Nanobody variants against a STAS domain protein

The surface this nanobody covers on its target, a STAS domain-containing protein from Alteromonadales, is part helix and part loop. The helices present a cluster of leucines, with a glutamine and a lysine alongside. The loops add a phenylalanine and several polar or charged side chains.

Target sequence: MINLANAQAHKIVSLPNDFSGFAVDGFKDEFEGLVDTDTDFIILDFSKTEFIDSSGIGAVVFLYKRIEKKSHKLSLLNVTGQPFKLMNLLRVDKTIPFIDSI

Starting nanobody: EVQLVESGGGVVQPGGSLRLSCAASGFTIKSAINIWYRQAAGIERELIASIISGLPPYYVDSVKGRFTISRDNSENTMYLQMNSLRAEDTGLYYCASIVVRRGPGGGNSEEYWGQGTLVTVSS

A model of the two together, with the target as the first chain:
């Protein structure tokens, strides 16, 4: 009998160009849903994101800690520019994996 | 003119304490991300503590429970209280502040750095 691999779909959330106070509030419910999902692999896609502030960093770090408690994985896709520089200064890249492709 | 000025470094015995200060001018420290880094000889600069509005203070494991980052908004100054100092805490300590600003066509993060203050822990 051949077991089919139980491949888990990843869940991808695309962040807006400006992920700061106003936009972060708008993602609150979606982030709660990511914590509650039964998908093991969660990706925040920064491809469009050119700006992040302290509230955006806080939201990402808070999401990571909650996902980690459930033994799920969070990765940040295509982090460049100002988001990369800020996250590198804050050591986010040493805690949350940055990836270039899925 | 934006400026960060560290003070409070010096020589101290193992087990001793120091309080580092970082006075800011030209911006409001409450509105910034506030960070302490340290650099030992021959090692890359290490973030050791930070304050981000809306989050508890962050510390690396090697200083957690011994160091306390804080700020005094009325003095526009951030602090690092360092207790139970060890020889491996010896190094040059930098404060930094990141001011995130929205501007025409997008935004940026402006990084301000102090010149550093030396801490030596030696018997």
């Amino acid at each position: 009998m051949i077991n089919l691999a139980n491949a888990q779909a990843h869940k991808i959330v695309s962040l807006p160009n400006d992920f700061s106070g106003f936009a972060v509030d708008g993602f609150k419910d979606e982030f709660e849903g990511l914590v509650d999902t039964d998908t093991d692999f969660i990706i925040l896609d920064f491809s469009k994101t050119e700006f992040i502030d302290s509230s955006g960093i806080g939201a990402v770090v808070f999401l990571y800690k909650r996902i980690e408690k459930k033994s799920h994985k969070l990765s940040l896709l295509n982090v460049t520019g100002q988001p990369f520089k800020l996250m590198n200064l804050l050591r986010v890249d040493k805690t949350i994996p940055f990836i270039d492709s899925i | 003119e934006v400026q960060l000025v560290e003070s409070g470094g010096g020589v101290v015995q193992p087990g001793g304490s120091l309080r580092l200060s970082c006075a800011a001018s030209g911006f409001t420290i409450k509105s910034a991300i506030n960070i302490w880094y340290r650099q030992a000889a021959g090692i890359e600069r290490e973030l050791i503590a930070s304050i981000i509005s809306g989050l508890p203070p962050y510390y690396v494991d090697s200083v957690k429970g011994r160091f306390t980052i804080s700020r005094d908004n009325s003095e526009n100054t951030m602090y690092l209280q360092m207790n139970s100092l060890r020889a491996e805490d010896t190094g040059l300590y930098y404060c930094a502040s990141i001011v995130v600003r929205r501007g025409p066509g997008g935004g940026n993060s402006e990084e301000y750095w102090g010149q550093g203050t030396l801490v030596t822990v030696s018997s």

Residues are numbered sequentially along each chain, without an antibody numbering scheme. All structures and the effect of every mutation are inferred from computed predictions, with nothing measured.

In the starting model, binder I33 (CDR1) and I52 (CDR2) rest against target S54 and L90, and binder L55 (CDR2) covers target G58. From CDR3, I98 meets target L86 and L89, V100 lies against target F51, D53 and L86, and E111 touches target L89. In the same loop, R102 forms a salt bridge with target D18 and a hydrogen bond to target S20, while S109 hydrogen bonds to target Q82. Framework residues I35 and L47 touch target L90, L47 also reaches target R91, and Y37 hydrogen bonds to the backbone of target L89.

This is the first working design. Each round mutates the working design and is compared with it, and mutations carry forward only when the variant ranks higher.

1. For N108->E in CDR3, the predicted binding outcome is a wash. Asparagine and glutamate both just graze target Q82, so the added charge has no evident partner. Elsewhere, binder S53 gains contact with target S54, while framework I35, Y37 and L47 lose their contacts with target L89 and L90. The working design keeps N108.

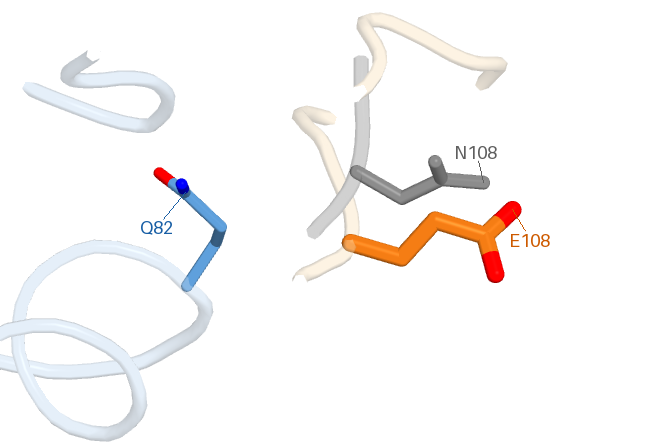
N108->E beside target Q82, with the old side chain in gray, the new one in orange and the target in blue. Here and below, any dashes link polar atoms that lie close in one sampled model; some don't hold up in repeat predictions, and the text doesn't count them.

2. The mutation is G107->F in CDR3, and predicted binding is diminished. The glycine only brushes target F51, and the variant cannot be placed reliably on the target, so its contacts are unknown. Glycine permits tight turns and close approaches, either of which a large ring might obstruct. G107 stays.

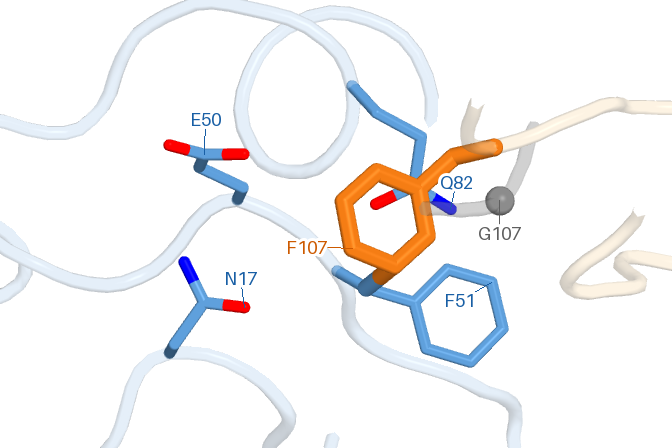
G107->F with target N17, E50, F51 and Q82.

3. As long as I98->Y is included in CDR3, the binder is expected to underperform the working design. Isoleucine sits against target L86 and L89, a natural match of aliphatic side chains. The tyrosine variant has no dependable placement. Its longer, rigid, polar-tipped side chain may fit these leucines poorly, and I98 is retained.

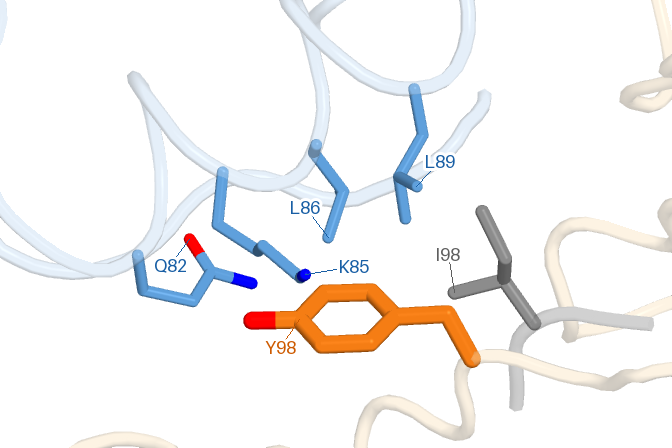
I98->Y with target Q82, K85, L86 and L89.

4. Summed up in a word, the prediction for L55->V and Y58->H in CDR2, together with R101->H in CDR3, is neutral. The shorter valine still covers target G58. Neither residue at binder position 58 makes a steady contact, and H101 skims target F51 as the arginine does. With the contacts so little changed, a similar ranking makes sense. None of the three is adopted.

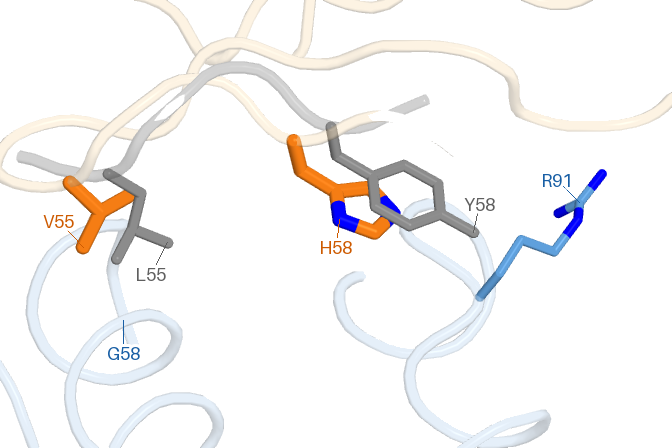
L55->V and Y58->H with target G58 and R91.

5. When N108->P is introduced into the working design, predicted binding is weakened. The asparagine has only a glancing contact with target Q82 to lose, yet the variant has no clear binding position. Since glutamate is tolerated here, the likely difficulty is specific to proline, which restricts the backbone and removes its amide hydrogen. The mutation is dropped.

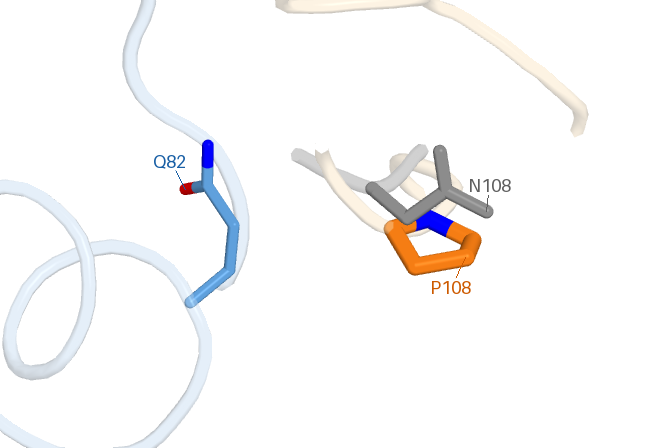
N108->P beside target Q82.

6. For N108->L, the computed comparison with the working design is a draw. Leucine, like asparagine, hardly reaches target Q82. Binder S53 gains hydrogen bonds and packing with target S54, while framework I35, Y37 and L47 again lose hold of target L89 and L90. Position 108 appears to accept charged and hydrophobic side chains alike, and N108 remains.

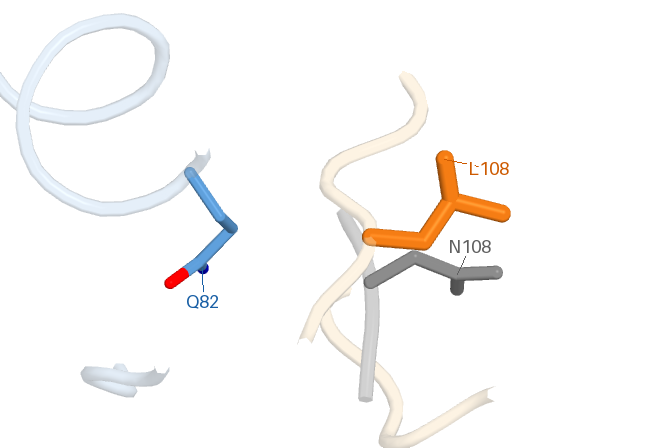
N108->L beside target Q82.

7. The mutations are V100->I, N108->E and S109->Y, all in CDR3, and predicted binding is preserved. I100 keeps the valine's contacts with target F51, D53 and L86, and E108 stays at the fringe of target Q82. Y109 trades the serine's hydrogen bond to target Q82 for packing against target K85. The individual effects may be small or may cancel, and the working design is unchanged.

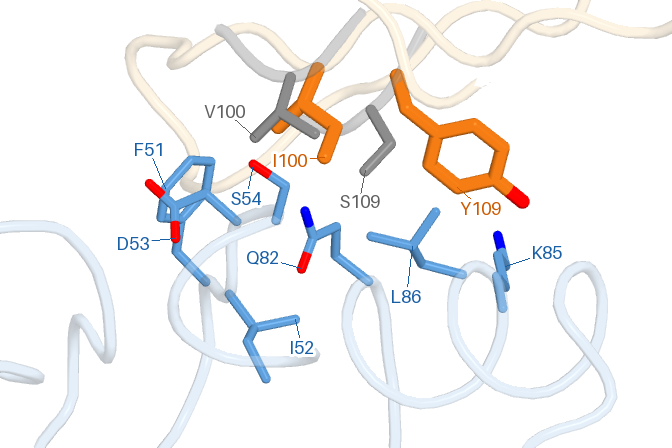
V100->I and S109->Y with target F51, D53, Q82, K85 and L86.

8. With I33->Q, I52->Y and G107->A included, one in each CDR, the binder is expected to fall far short of the working design. Both isoleucines normally lie against target S54 and L90, and the glycine brushes target F51. No trustworthy arrangement emerges for the variant. A polar glutamine and a bulky tyrosine could spoil the fit around the leucine, and alanine could strain CDR3, but these causes cannot be separated. All are discarded.

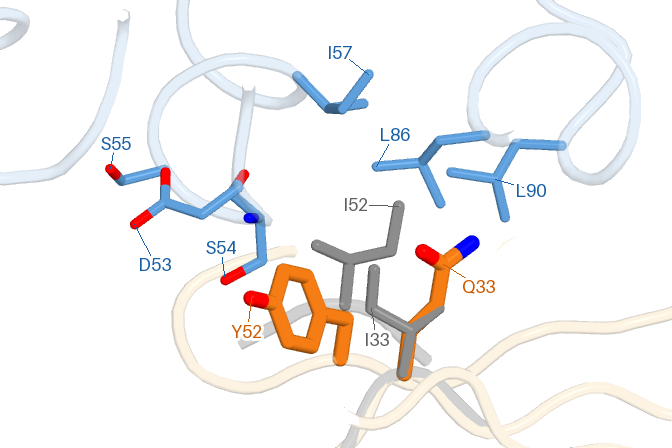
I52->Y and I33->Q, overlaid on the earlier design's pose, with target D53, S54, I57, L86 and L90.

9. In brief, the prediction for S109->M in CDR3 is far better. Serine offers a hydrogen bond to target Q82, whereas methionine packs against target Q82, K85 and L86. Its flexible, nonpolar side chain can follow the carbon stems of glutamine and lysine and reach the leucine. Burying that surface is plausibly worth more than a hydrogen bond that water can replace. M109 joins the working design.

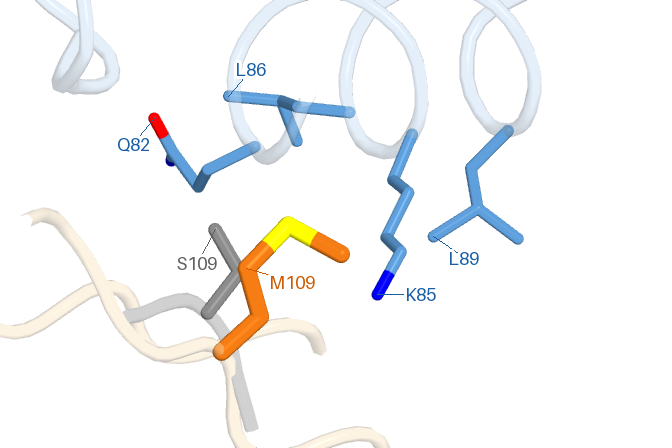
S109->M with target Q82, K85, L86 and L89.

10. When V100->Y is introduced into this new working design, predicted binding is greatly weakened. Valine nestles against target F51, D53 and L86, and the tyrosine variant cannot be positioned with confidence. The ring may fit badly in this version of CDR3, or the hydroxyl may be buried without a partner. This round cannot distinguish the two, and V100 stays.

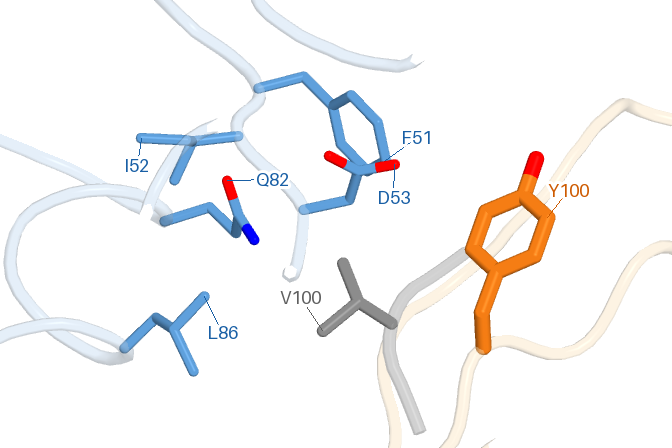
V100->Y, overlaid on the earlier design's pose, with target F51, D53 and L86.

11. For R102->H in CDR3, the predicted outcome is a large loss. Arginine lies against target D18 and F51, with a salt bridge to D18 and a hydrogen bond to target S20. Histidine keeps the packing and hydrogen bonds to D18, but the salt bridge and the S20 bond are gone. Because histidine is shorter and mostly uncharged, the result suggests that reach and positive charge matter here. R102 is retained.

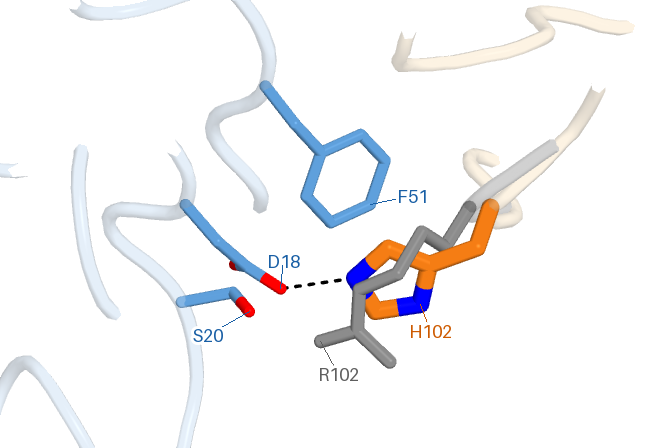
R102->H with target D18, S20 and F51.

12. The mutations are I29->L in CDR1 with V100->F and M109->R in CDR3, and predicted binding is sharply diminished. In the working design, I29 has no steady contact, V100 meets target F51, D53 and L86, and M109 covers target Q82, K85 and L86. The variant's placement is too uncertain to read. Arginine would put a positive charge near target K85, a reasonable suspect, although no single mutation can be blamed. The set is dropped.

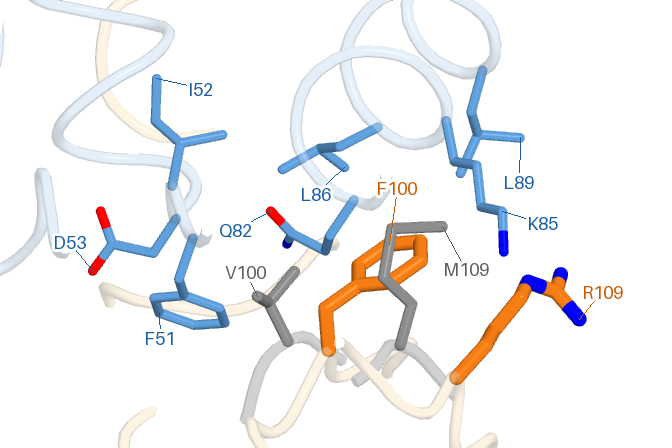
V100->F and M109->R with target F51, D53, Q82, K85 and L86.

13. As long as it carries G107->L, the binder is expected to trail the working design by a wide margin. G107 now makes a backbone-to-backbone hydrogen bond with target E50, and the leucine variant yields no reliable complex. Together with the phenylalanine result, this suggests that the loop needs glycine's small size or backbone freedom. G107 is kept.

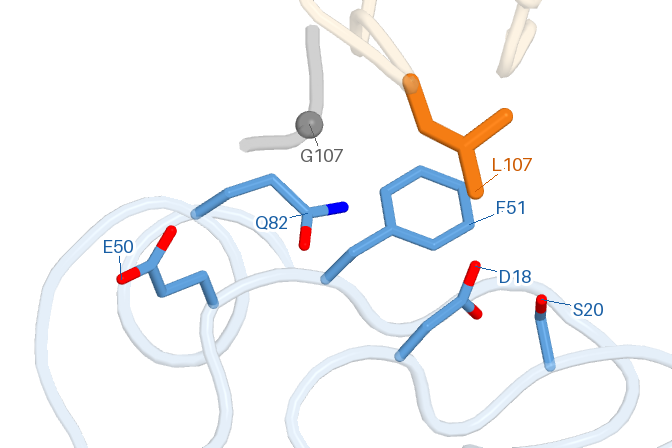
G107->L, overlaid on the earlier design's pose, with target E50, F51 and Q82.

14. The short verdict on I33->T in CDR1 is much worse predicted binding. Isoleucine spans target S54, L86 and L90, while threonine reaches only L90. Binder I52 also loses its contact with target L90, although binder M109 gains one with target L89. Threonine is similarly branched but smaller and more polar, so it probably covers the leucines less well. I33 stays.

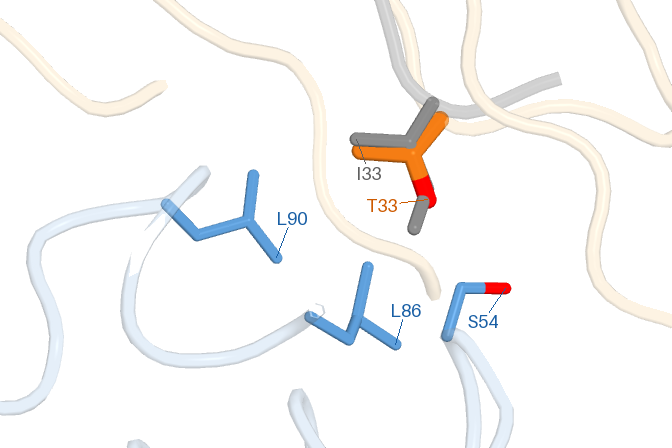
I33->T with target S54, L86 and L90.

15. When R102->N, G105->R and G107->L are introduced together into CDR3, predicted binding is severely weakened. The original residues provide the links to target D18 and S20, a faint touch on target E50, and the backbone bond to E50, respectively. The variant has no credible placement. Leucine at 107 is already costly alone, and asparagine cannot form a salt bridge, but the effect of R105 is unknown. None carries forward.

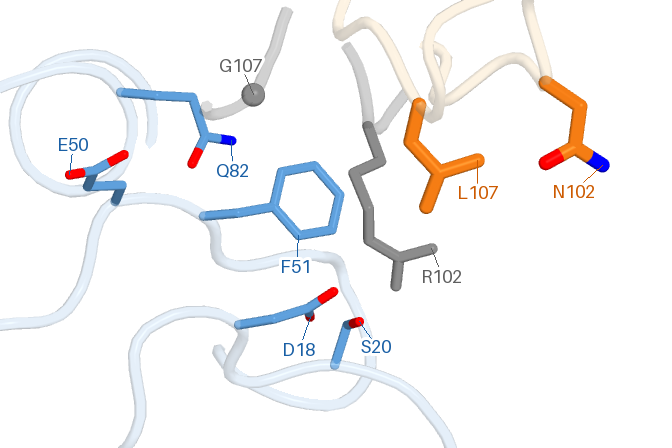
R102->N and G107->L, overlaid on the earlier design's pose, with target D18, S20, E50 and F51.

16. For G106->S in CDR3, the predicted outcome against the working design is a gain. Glycine just grazes target E50 and serine makes no steady target contact, so the contacts do not explain the result. An effect on loop shape is possible. S106 enters the working design alongside M109.

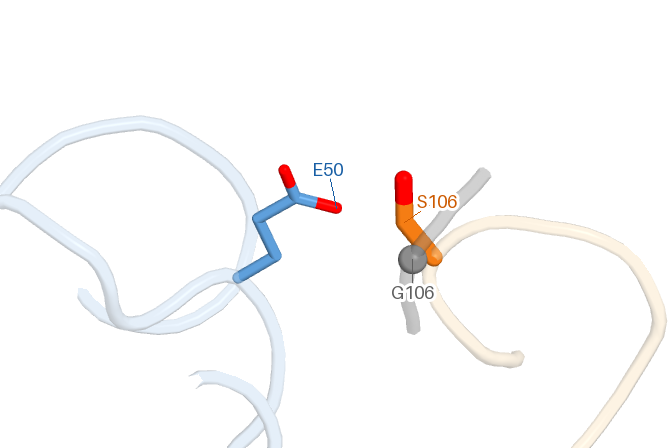
G106->S with target E50.

17. The mutations are V100->F, S106->G and N108->E in CDR3, and predicted binding is enhanced. F100 keeps the valine's contacts with target F51, D53 and L86 and adds target S54. Position 106 makes no steady contact, and position 108 skims target F51, both before and after. Binder Y58 gains a hydrogen bond to target R91, and binder R102 one to target S20. Framework I35, Y37 and R45 lose their contacts with target L90, L89 and R91, respectively. A broader nonpolar side chain at 100 may fill the site better, but its contribution is not isolated. Phenylalanine is at least acceptable in this setting, so ring size alone is an unlikely explanation for rounds 10 and 12. All three mutations are adopted, returning position 106 to glycine.

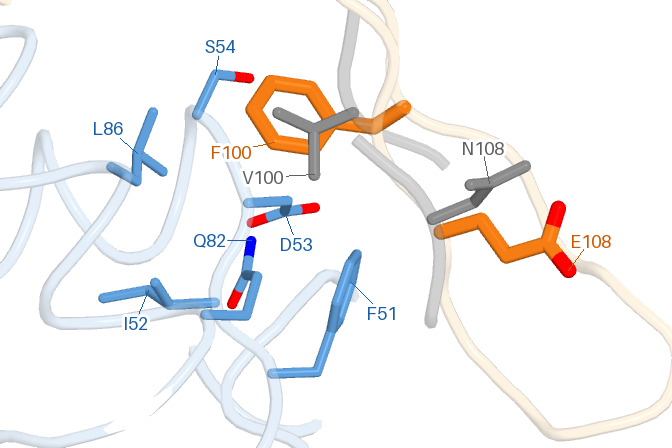
V100->F and N108->E with target F51, D53, S54, Q82 and L86.

18. With I33->T, Y58->W and E111->R included, one in each CDR, the binder is expected to do far worse than the working design. Beforehand, I33 touches target S54 and L90, Y58 leans on and hydrogen bonds to target R91, and E111 scarcely reaches target L89. The variant cannot be placed dependably. Threonine at 33 is damaging alone in round 14 and may account for the loss, though removing the tyrosine hydroxyl or reversing the charge at 111 could contribute. The set is discarded.

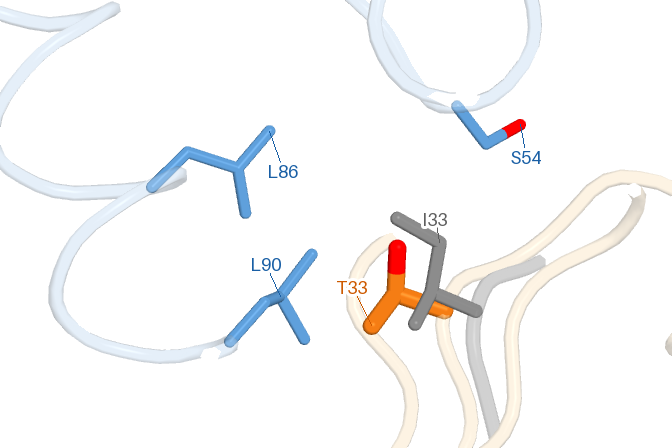
I33->T with target S54, L86 and L90.

The best design overall comes from round 17 and differs from the start by V100->F, N108->E and S109->M. It ranks far above the start in predicted binding, and its interface is modelled with moderate confidence.

Final sequence: EVQLVESGGGVVQPGGSLRLSCAASGFTIKSAINIWYRQAAGIERELIASIISGLPPYYVDSVKGRFTISRDNSENTMYLQMNSLRAEDTGLYYCASIVFRRGPGGGEMEEYWGQGTLVTVSS

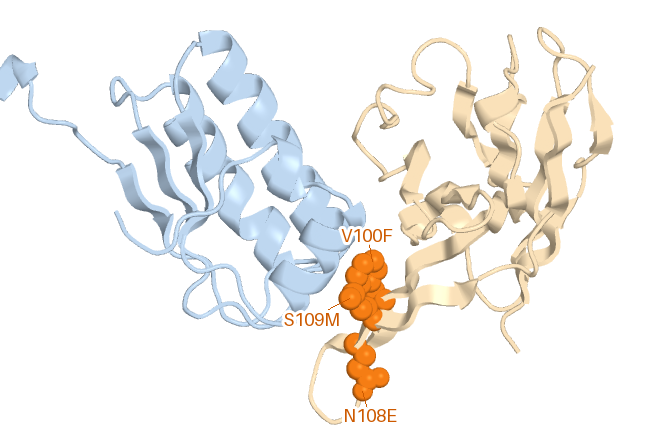
The whole final complex, with the target in pale blue, the binder in pale orange and the side chains that differ from the start as orange spheres.

Against this target, the predictions favor hydrophobic coverage of the helical surface. Binder I33 sits on target S54 and L90, binder I98 on target L86 and L89, and binder L55 on target G58, V61 and F62. The clearest single gain is a flexible, nonpolar methionine at 109, lying across target Q82, K85 and L86. At 100, facing target F51 and L86, the predictions accept valine, isoleucine or phenylalanine, the last two in combination with other mutations.

Among polar contacts, they favor a long, positively charged arginine at 102 for target D18 and S20. Binder Y58 bonds to target R91 in the final model, though its contribution is not tested alone. Within CDR3, glycine is preferred at 107, while 108 accepts asparagine, glutamate or leucine.

The predictions argue against threonine at 33, tyrosine at 98 or 100, histidine at 102, bulky side chains at 107 and proline at 108. On less direct evidence, they also disfavor a positive charge at 109, beside target K85.